Researcher: What is the target?

Modeller: It is a DUF2493 domain-containing protein from a Bacillota bacterium, possibly just one domain of it. The site spans a helix, neighbouring strands and loops, with hydrophobic patches and exposed backbone.

Researcher: The target sequence is: MKVAVIGTRRVPDTIASHMLAYLPAGTTELVSGGAEGVDRAAEEIAASLSLPIRRFLPDYERYGRRAPLMRNLEIVQYADEVLAFWDGASRGTMHSIAECIRLGRPVRVIPLNVLYPSFPLPPPGNGSDAPPAASSHTSERLEHKSNERSKREN

The starting design, a 67-residue minibinder, is: QTQVIVELPFPKANGGLGPVISVVVEKDGDEEPTEEQIERALALIQKLIREAPKQKPSSERRTRRIR

This is the structural model for those sequences.
């Protein structure tokens, strides 16, 4: 079963242990958007479990500022099940959950405010208006993940 | 009649998985849920997340349905 892990870019470092606790038992492949936070933690647990991981990176050349949204939709279409860590406010995660509902993809939504009641989360209400830091192409964070397998995989 | 299920597991304070609230989106046959159903489901999920710190500890499992 291919399991996508989605969520916010800002989470405490302990998120990986919570992610392990909620990962479905039949997981044979992880799926990640290649961003920081939840996406990075998914890549870390894939390595520790020796699971294959598929990364979907934003295609800014094709989609411009919509690239992160389009990448998230591709993730939901590819995955068999989705595990979402959501603060109830992030618009990108909300749109991904909406797509899960639309396509009938099983999705588990883990409330970040319950996991981390004292951790300050970004203010709600900034929907898709929030300028994505992703408009700037500081992609070295995407490359920080070491020698990934050939980028021809699509 | 078919259903789309969104599970909201709420972590326990220590050790193990907490109670689960299921948001069930009901749909007719093979049709996709309507945009109105999706919007209502998301609003309910957001409300449940916002209210989770005030949730009674004895709740183990609940189901919320979106017609």
């Amino acid at each position: 079963m291919k399991v996508a892990v989605i969520g916010t870019r800002r989470v405490p470092d302990t998120i990986a242990s919570h992610m392990l606790a909620y990962l479905p038992a039949g997981t044979t492949e992880l799926v990640s958007g290649g961003a920081e936070g939840v996406d990075r933690a998914a890549e870390e647990i894939a390595a520790s479990l020796s699971l294959p991981i598929r990364r979907f990176l934003p295609d800014y050349e094709r989609y411009g500022r919509r690239a992160p949204l389009m990448r998230n939709l591709e993730i939901v279409q590819y995955a068999d099940e989705v595990l979402a860590f959501w603060d109830g406010a992030s618009r990108g995660t909300m749109h991904s959950i909406a797509e899960c509902i639309r396509l009938g993809r099983p999705v588990r939504v883990i409330p970040l405010n319950v996991l981390y009641p004292s951790f300050p989360l970004p203010p709600p209400g900034n929907g898709s208006d929030a300028p994505p830091a992703a408009s700037s192409h500081t992609s070295e964070r995407l490359e920080h993940k070491s020698n990934e397998r050939s980028k021809r995989e699509n | 009649q078919t259903q789309v299920i969104v599970e909201l597991p709420f972590p326990k304070a220590n050790g193990g998985l907490g109670p689960v609230i299921s948001v069930v989106v009901e749909k007719d046959g093979d049709e996709e849920p309507t945009e109105e159903q999706i919007e209502r489901a998301l609003a309910l999920i957001q409300k449940l997340i916002r209210e989770a710190p005030k949730q009674k500890p004895s709740s183990e499992r609940r189901t919320r349905r979106i017609r």

How do they meet?

Modeller: The binder's first strand pairs with target Val107 and Val109, while its helix runs from target Arg102 and Ile101 toward Trp86. All structures and binding effects here are inferred by computation, not measured.

Researcher: What does p.Glu32Val do in a binder loop?

Modeller: Predicted binding is essentially unchanged, so the starting design stays. Glu32 only grazes target Arg102 and Leu103, and valine still grazes Arg102. Binder Arg50 gains a hydrogen bond to the target Pro122 backbone, without evident benefit.

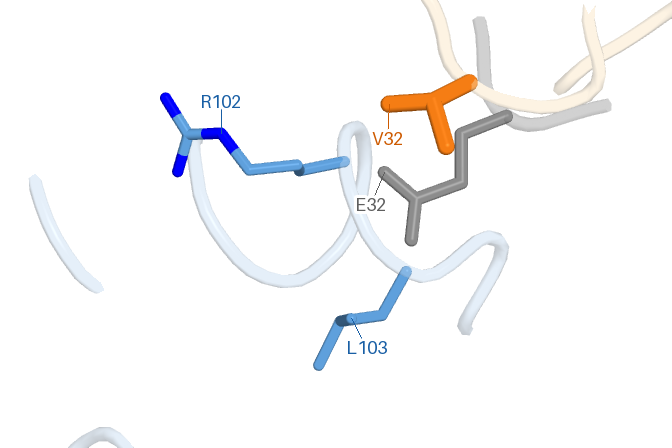
Here p.Glu32Val appears with Arg102 and Leu103, with the old side chain gray, the new one orange and target residues blue. These views use one predicted model apiece and draw its polar contacts as dashes; the discussion ignores those that don't recur across predictions.

Researcher: And p.Glu7Pro, in the first strand?

Modeller: That candidate ranks lower and is dropped. Glu7 makes backbone hydrogen bonds with target Val107 and Val109 and a salt bridge with Arg108. Proline holds no steady contact, and the binder shifts. Its missing backbone NH probably disrupts the strand pairing.

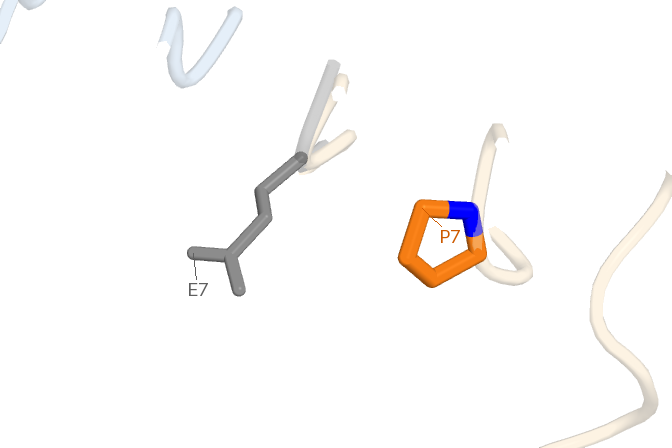
The old binder is overlaid on the new pose at p.Glu7Pro, with no target residue close enough to draw.

Researcher: What about p.Ile45Pro, in the helix?

Modeller: It is expected to be a much weaker binder and is discarded. Ile45 rests against target Trp86, but with proline no reliable binding arrangement emerges. Proline likely distorts the helix while removing a hydrophobic contact.

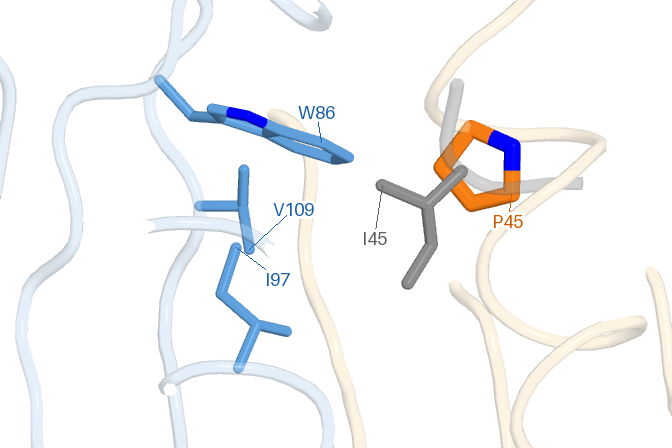
This view shows p.Ile45Pro with target Trp86, Ile97 and Val109.

Researcher: How does p.Glu7Gln fare?

Modeller: It ranks about level with the start and is not kept. Glutamine loses the salt bridge and the bond to target Val107, but retains backbone pairing with Val109 and lies against Tyr22, Arg108 and Ile110. Compared with proline, this suggests that the backbone matters more here than the charge.

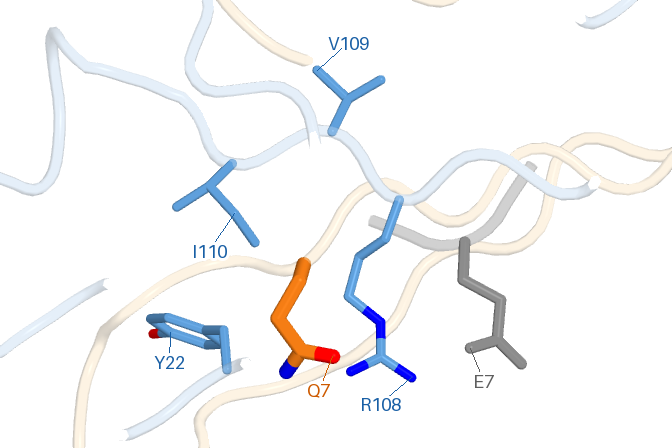
An overlay of the old binder on the new pose shows p.Glu7Gln with target Tyr22, Arg108, Val109 and Ile110.

Researcher: What happens with p.Ala41Leu, in the helix?

Modeller: Predicted binding is reduced, so alanine stays. Ala41 barely reaches target Ile101. Leucine presses against it, but the binder moves, and its Val4 and Val6 lose that same residue. The extra bulk may displace existing packing.

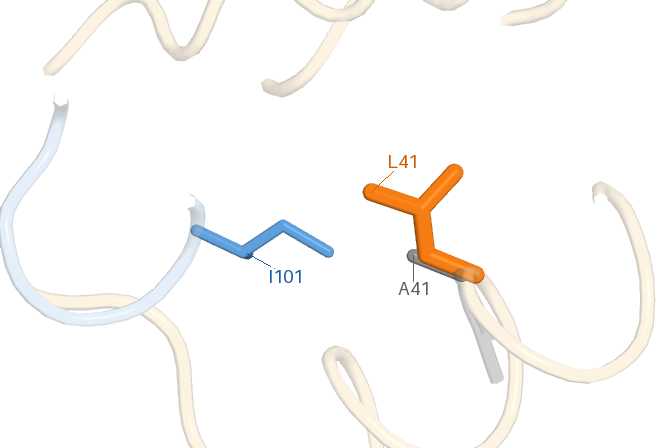
Target Ile101 is drawn beside p.Ala41Leu.

Researcher: And p.Gln46Thr, further along that helix?

Modeller: The ranking hardly moves, and the starting design remains. Gln46 lies against target Trp86 and hydrogen-bonds to the Gly88 backbone, whereas the shorter threonine only brushes both. Those glutamine contacts appear dispensable.

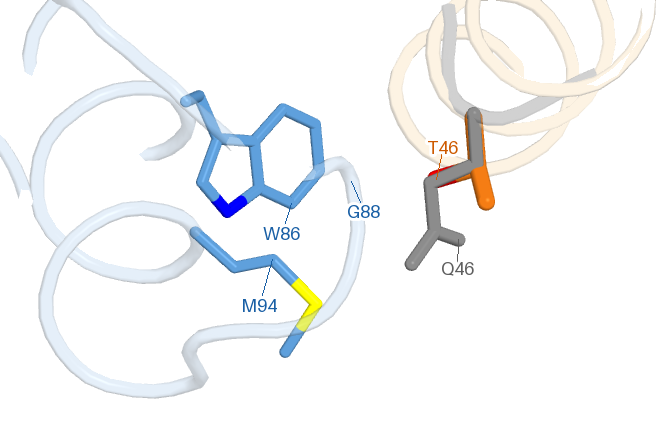
This close-up places p.Gln46Thr among target Trp86, Gly88 and Met94.

Researcher: What about p.Asn14Leu, in a loop, together with p.Gln46Lys?

Modeller: Predicted binding is improved, and this becomes the best design so far. Neither residue at position 14 has a steady target contact. Lys46 keeps the contact with target Trp86, whose ring suits a long aliphatic stem, but loses the Gly88 bond.

The binder also repositions. Its Val6 and Glu7 release target Val107, while its Pro19 and Val20 settle against target Tyr22, and its second strand now provides the pairing. Neither mutation can take the credit alone.

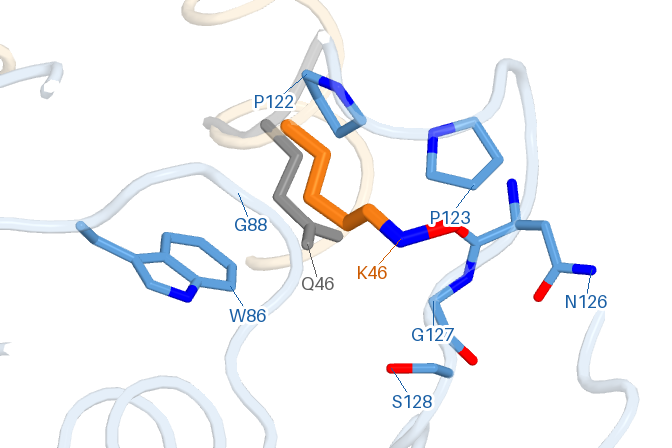
With the old binder overlaid on the new pose, p.Gln46Lys appears near target Trp86, Gly88, Pro122 and Asn126.

Researcher: On that background, what does p.Val23Met do in the second strand?

Modeller: It ranks lower, so valine stays. Both residues touch target Ile101 and Val107 and pair with the Val107 backbone, so the contacts do not explain the drop. Valine's branched shape may suit the strand better than flexible methionine.

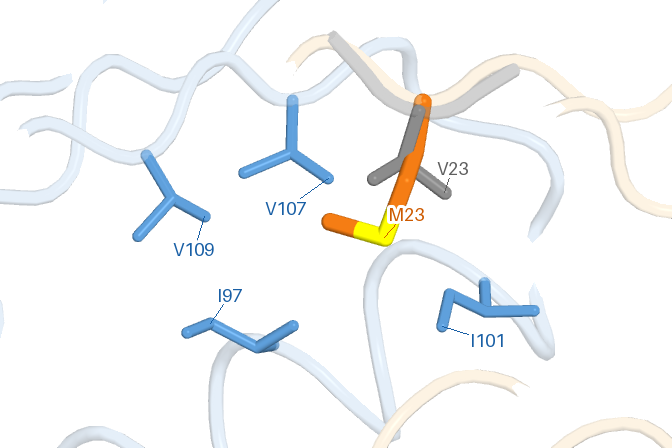
Target Ile97, Ile101, Val107 and Val109 surround p.Val23Met.

Researcher: And p.Val24Tyr, next door?

Modeller: Predicted binding is about the same, and the mutation is not adopted. Valine and tyrosine both rest on target Pro106, so this spot seems to accept a ring without rewarding it. Elsewhere, binder Leu17 replaces Pro19 against target Tyr22.

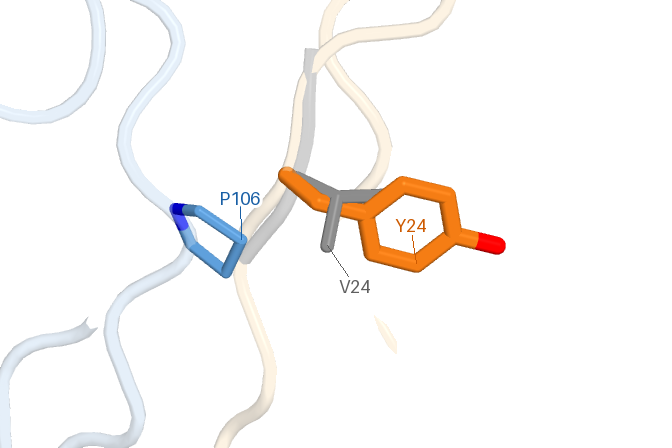
Here p.Val24Tyr is shown with target Pro106.

Researcher: How about p.Glu32Asp with p.Lys46Val?

Modeller: This candidate is expected to be a weaker binder and is set aside. Asp32 loses the faint contact with target Arg102. Val46 still touches Trp86, but the pose changes, and binder Ile49 and Arg50 leave target Pro122. Valine is short and less suited to helices than lysine, which may contribute, though the two mutations are not separated.

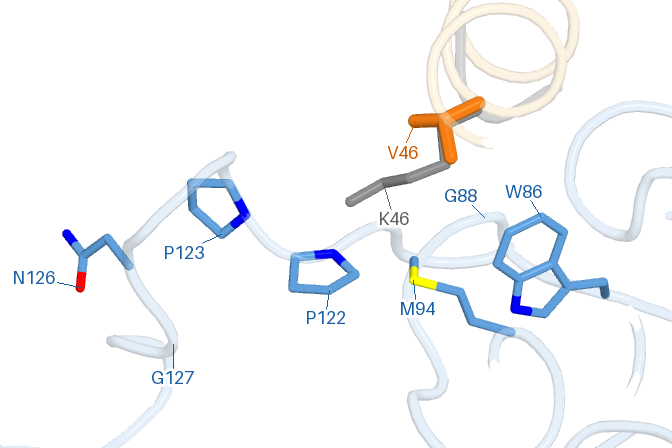
This view shows p.Lys46Val with target residues including Trp86, Gly88, Met94 and Pro122.

Researcher: What of p.Pro19Tyr, in a loop, with p.Arg50Trp, in the helix?

Modeller: Predicted binding is greatly reduced, and neither is kept. Pro19 nestles against target Tyr22, Pro111 and Val114, while tyrosine finds no steady partner. Arg50 touches target Pro122 and Pro124 and bonds to the Pro122 backbone; tryptophan touches Leu121 and Pro122 without that bond. The binder shifts, and its Ile21 stops pairing with target Val109. Either large ring could be responsible.

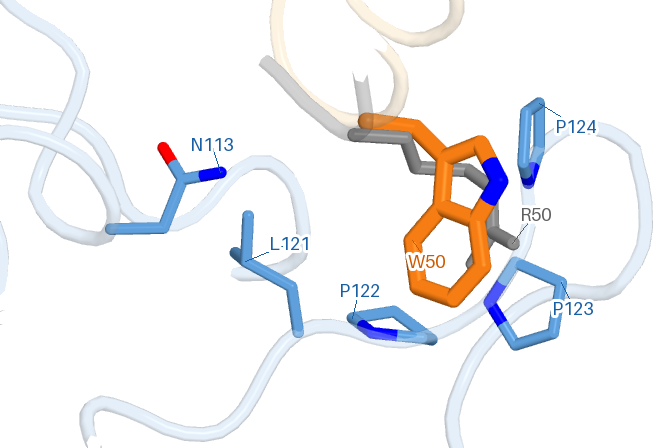
Target Asn113 and Leu121 through Pro124 are drawn around p.Arg50Trp.

Researcher: What does the loop mutation p.Glu31Asp do?

Modeller: It ranks alongside the best design so far, which stays. Neither acid has a lasting target contact, so shortening the side chain plausibly matters little.

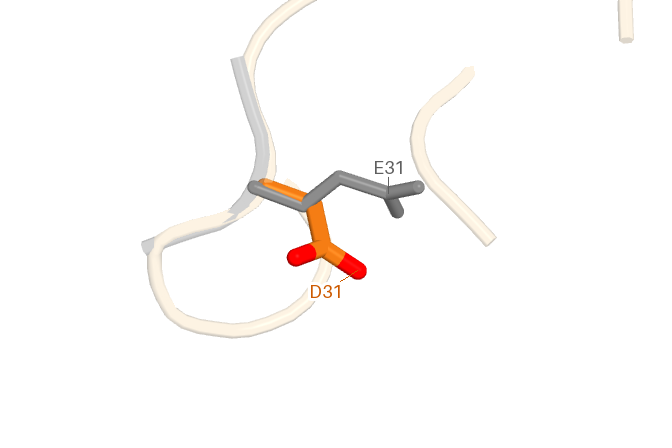
No target residue is near enough to appear in this view of p.Glu31Asp.

Researcher: And p.Val23Thr?

Modeller: A weaker binder is expected, so valine again stays. Threonine keeps its packing and backbone pairing with target Val107 but loses Ile101. It resembles valine in shape, with a hydroxyl replacing a methyl, and that polarity probably suits this hydrophobic patch poorly. Taken with methionine, it suggests that both shape and nonpolar character matter.

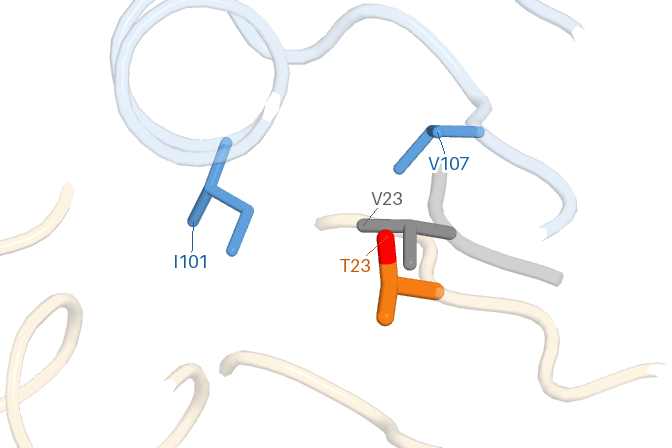
Here p.Val23Thr sits beside target Ile101 and Val107.

Researcher: What about p.Ile21Met, in the second strand, with p.Glu32Asp?

Modeller: The pair ranks far lower and is rejected. Ile21 pairs with the target Val109 backbone, but neither Met21 nor Asp32 holds a steady contact. The binder moves, pulling its Pro19 and Val20 off target Tyr22. Losing a strand-favoring isoleucine may loosen the pairing, although Asp32 occurs in both this and an earlier lower-ranked pair and cannot be cleared.

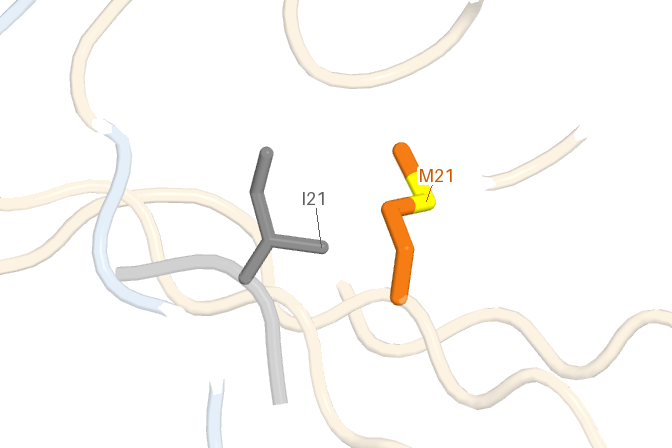
The old binder is laid onto the new pose at p.Ile21Met, with no target residue within drawing range.

Researcher: How does p.Pro9Phe fare in the first strand?

Modeller: It is expected to be a stronger binder and becomes the best design so far. Pro9 has no steady contact in the current pose, and phenylalanine only skims target Arg108, which hardly explains the gain. Elsewhere, binder Leu17 and Gly18 take over from Pro19 at target Tyr22, binder Ala52 gains target Pro111, and binder Val24 leaves target Pro106. Restoring a backbone NH may help the strand and adjoining loop settle.

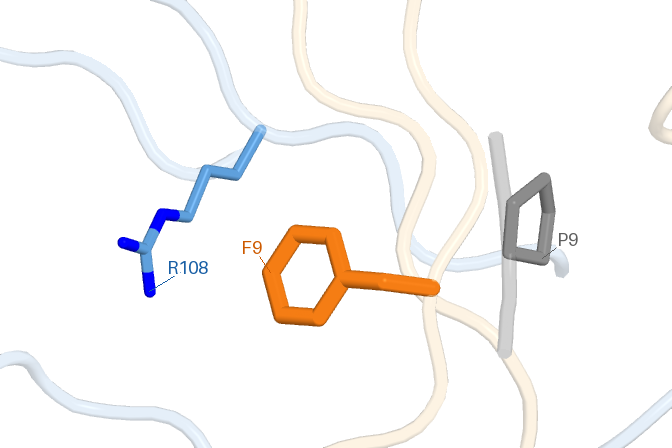
Target Arg108 is shown beside p.Pro9Phe.

Researcher: With that carried forward, what about p.Ala41Phe and p.Pro53Asn, both in the helix?

Modeller: Predicted binding is sharply reduced, so both are dropped. Phe41 leans on target Ile101, which alanine barely reaches, but the pose shifts and binder Val4 and Ile38 lose Ile101. Asn53 keeps proline's contact with target Asn113 and trades Val114 for Leu121. The crowding echoes leucine at position 41, though Asn53 may share the blame.

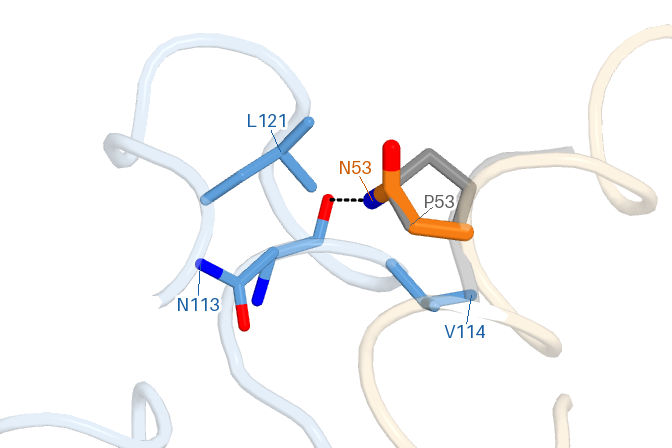
An overlay of the old binder on the new pose shows p.Pro53Asn with target Asn113, Val114 and Leu121.

Researcher: And the helix mutations p.Ala43Asn and p.Lys46Glu?

Modeller: Together they rank lower and are not retained. Asn43 loses alanine's light touch on target Asn126. In the best design so far, Lys46 forms a salt bridge with target Asp129; glutamate keeps the Trp86 contact but loses that bridge. The binder shifts, and its Gly18 and Val20 leave target Tyr22. Charge repulsion is plausible, but so is asparagine's poor fit in helices.

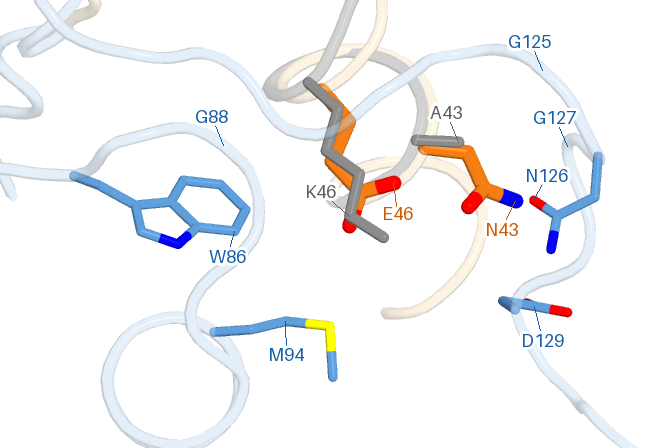
Both p.Lys46Glu and p.Ala43Asn appear with target residues including Trp86, Asn126 and Asp129.

Researcher: What happens with p.Glu32Ser and p.Arg50Leu?

Modeller: Predicted binding is roughly unchanged, and the best design so far stands. Ser32 brushes target Arg102, where glutamate now has no steady contact. Leu50 gives up arginine's contacts with target Pro122 and Pro124 and just reaches Asn113, while binder Ile49 also leaves Pro122. Contact with these prolines seems optional, unless serine compensates.

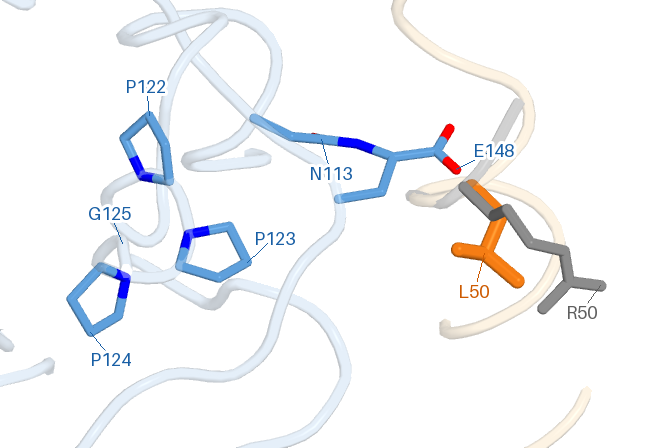
This close-up shows p.Arg50Leu with target residues including Asn113, Pro122 and Pro124.

Researcher: And p.Pro33Val, in a loop, with p.Glu35Asp, in the helix?

Modeller: The candidate ranks about the same and is not adopted. Val33 touches target Ile101 more lightly than proline does, while Asp35 preserves the salt bridge with target Arg102. Either acid can apparently reach that flexible arginine.

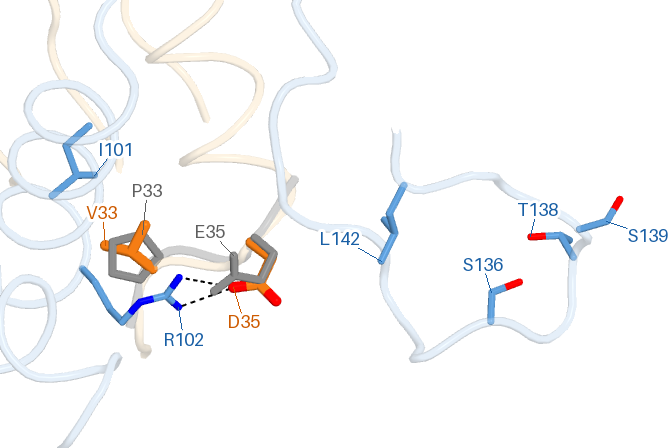
Here p.Glu35Asp and p.Pro33Val are drawn with target residues including Ile101 and Arg102.

Researcher: Which design is best overall?

Modeller: The one carrying p.Pro9Phe, p.Asn14Leu and p.Gln46Lys. It ranks far higher than the start, and its interface is predicted with confidence.

Its sequence is: QTQVIVELFFPKALGGLGPVISVVVEKDGDEEPTEEQIERALALIKKLIREAPKQKPSSERRTRRIR

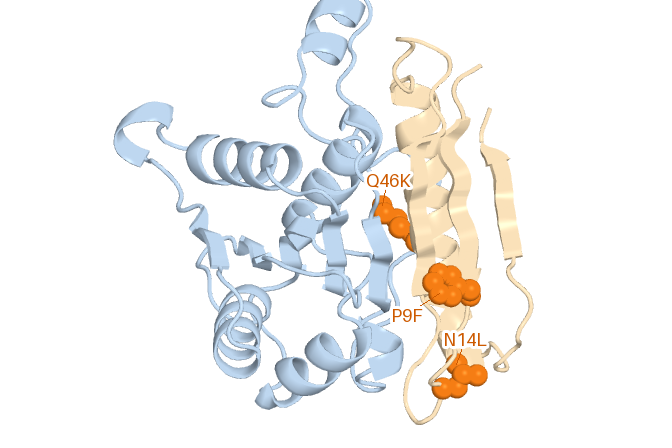
The whole final complex shows the target in pale blue, the binder in pale orange and the side chains that differ from the start as orange spheres.

Researcher: So what does this target want from a binder?

Modeller: The predictions favor a strand paired with the target's exposed backbone, alongside a helix covering its hydrophobic surface. Binder Ile21 and Val23 pair with target Val109 and Val107, and branched, nonpolar side chains seem to suit them. Binder Leu17 through Val20 cover target Tyr22 and Val114, and phenylalanine is favored over proline at binder position 9.

On the helix, binder Ile38, Leu42, Ile45 and Ile49 supply hydrophobic packing from target Ile101 to Trp86, though only Ile45 is probed by mutation. An acid at binder position 35 meets target Arg102, and lysine at 46 suits target Trp86 and Asp129, although its benefit is never isolated. Binder positions 24 and 31 tolerate the changes tried, as does 32 with valine or serine.

The predictions argue against proline in a pairing strand or at position 45, bulk at 41, and methionine or threonine at 23. They also counsel caution, on the evidence of paired mutations only, with methionine at 21, large rings at 19 and 50, and valine or glutamate at 46.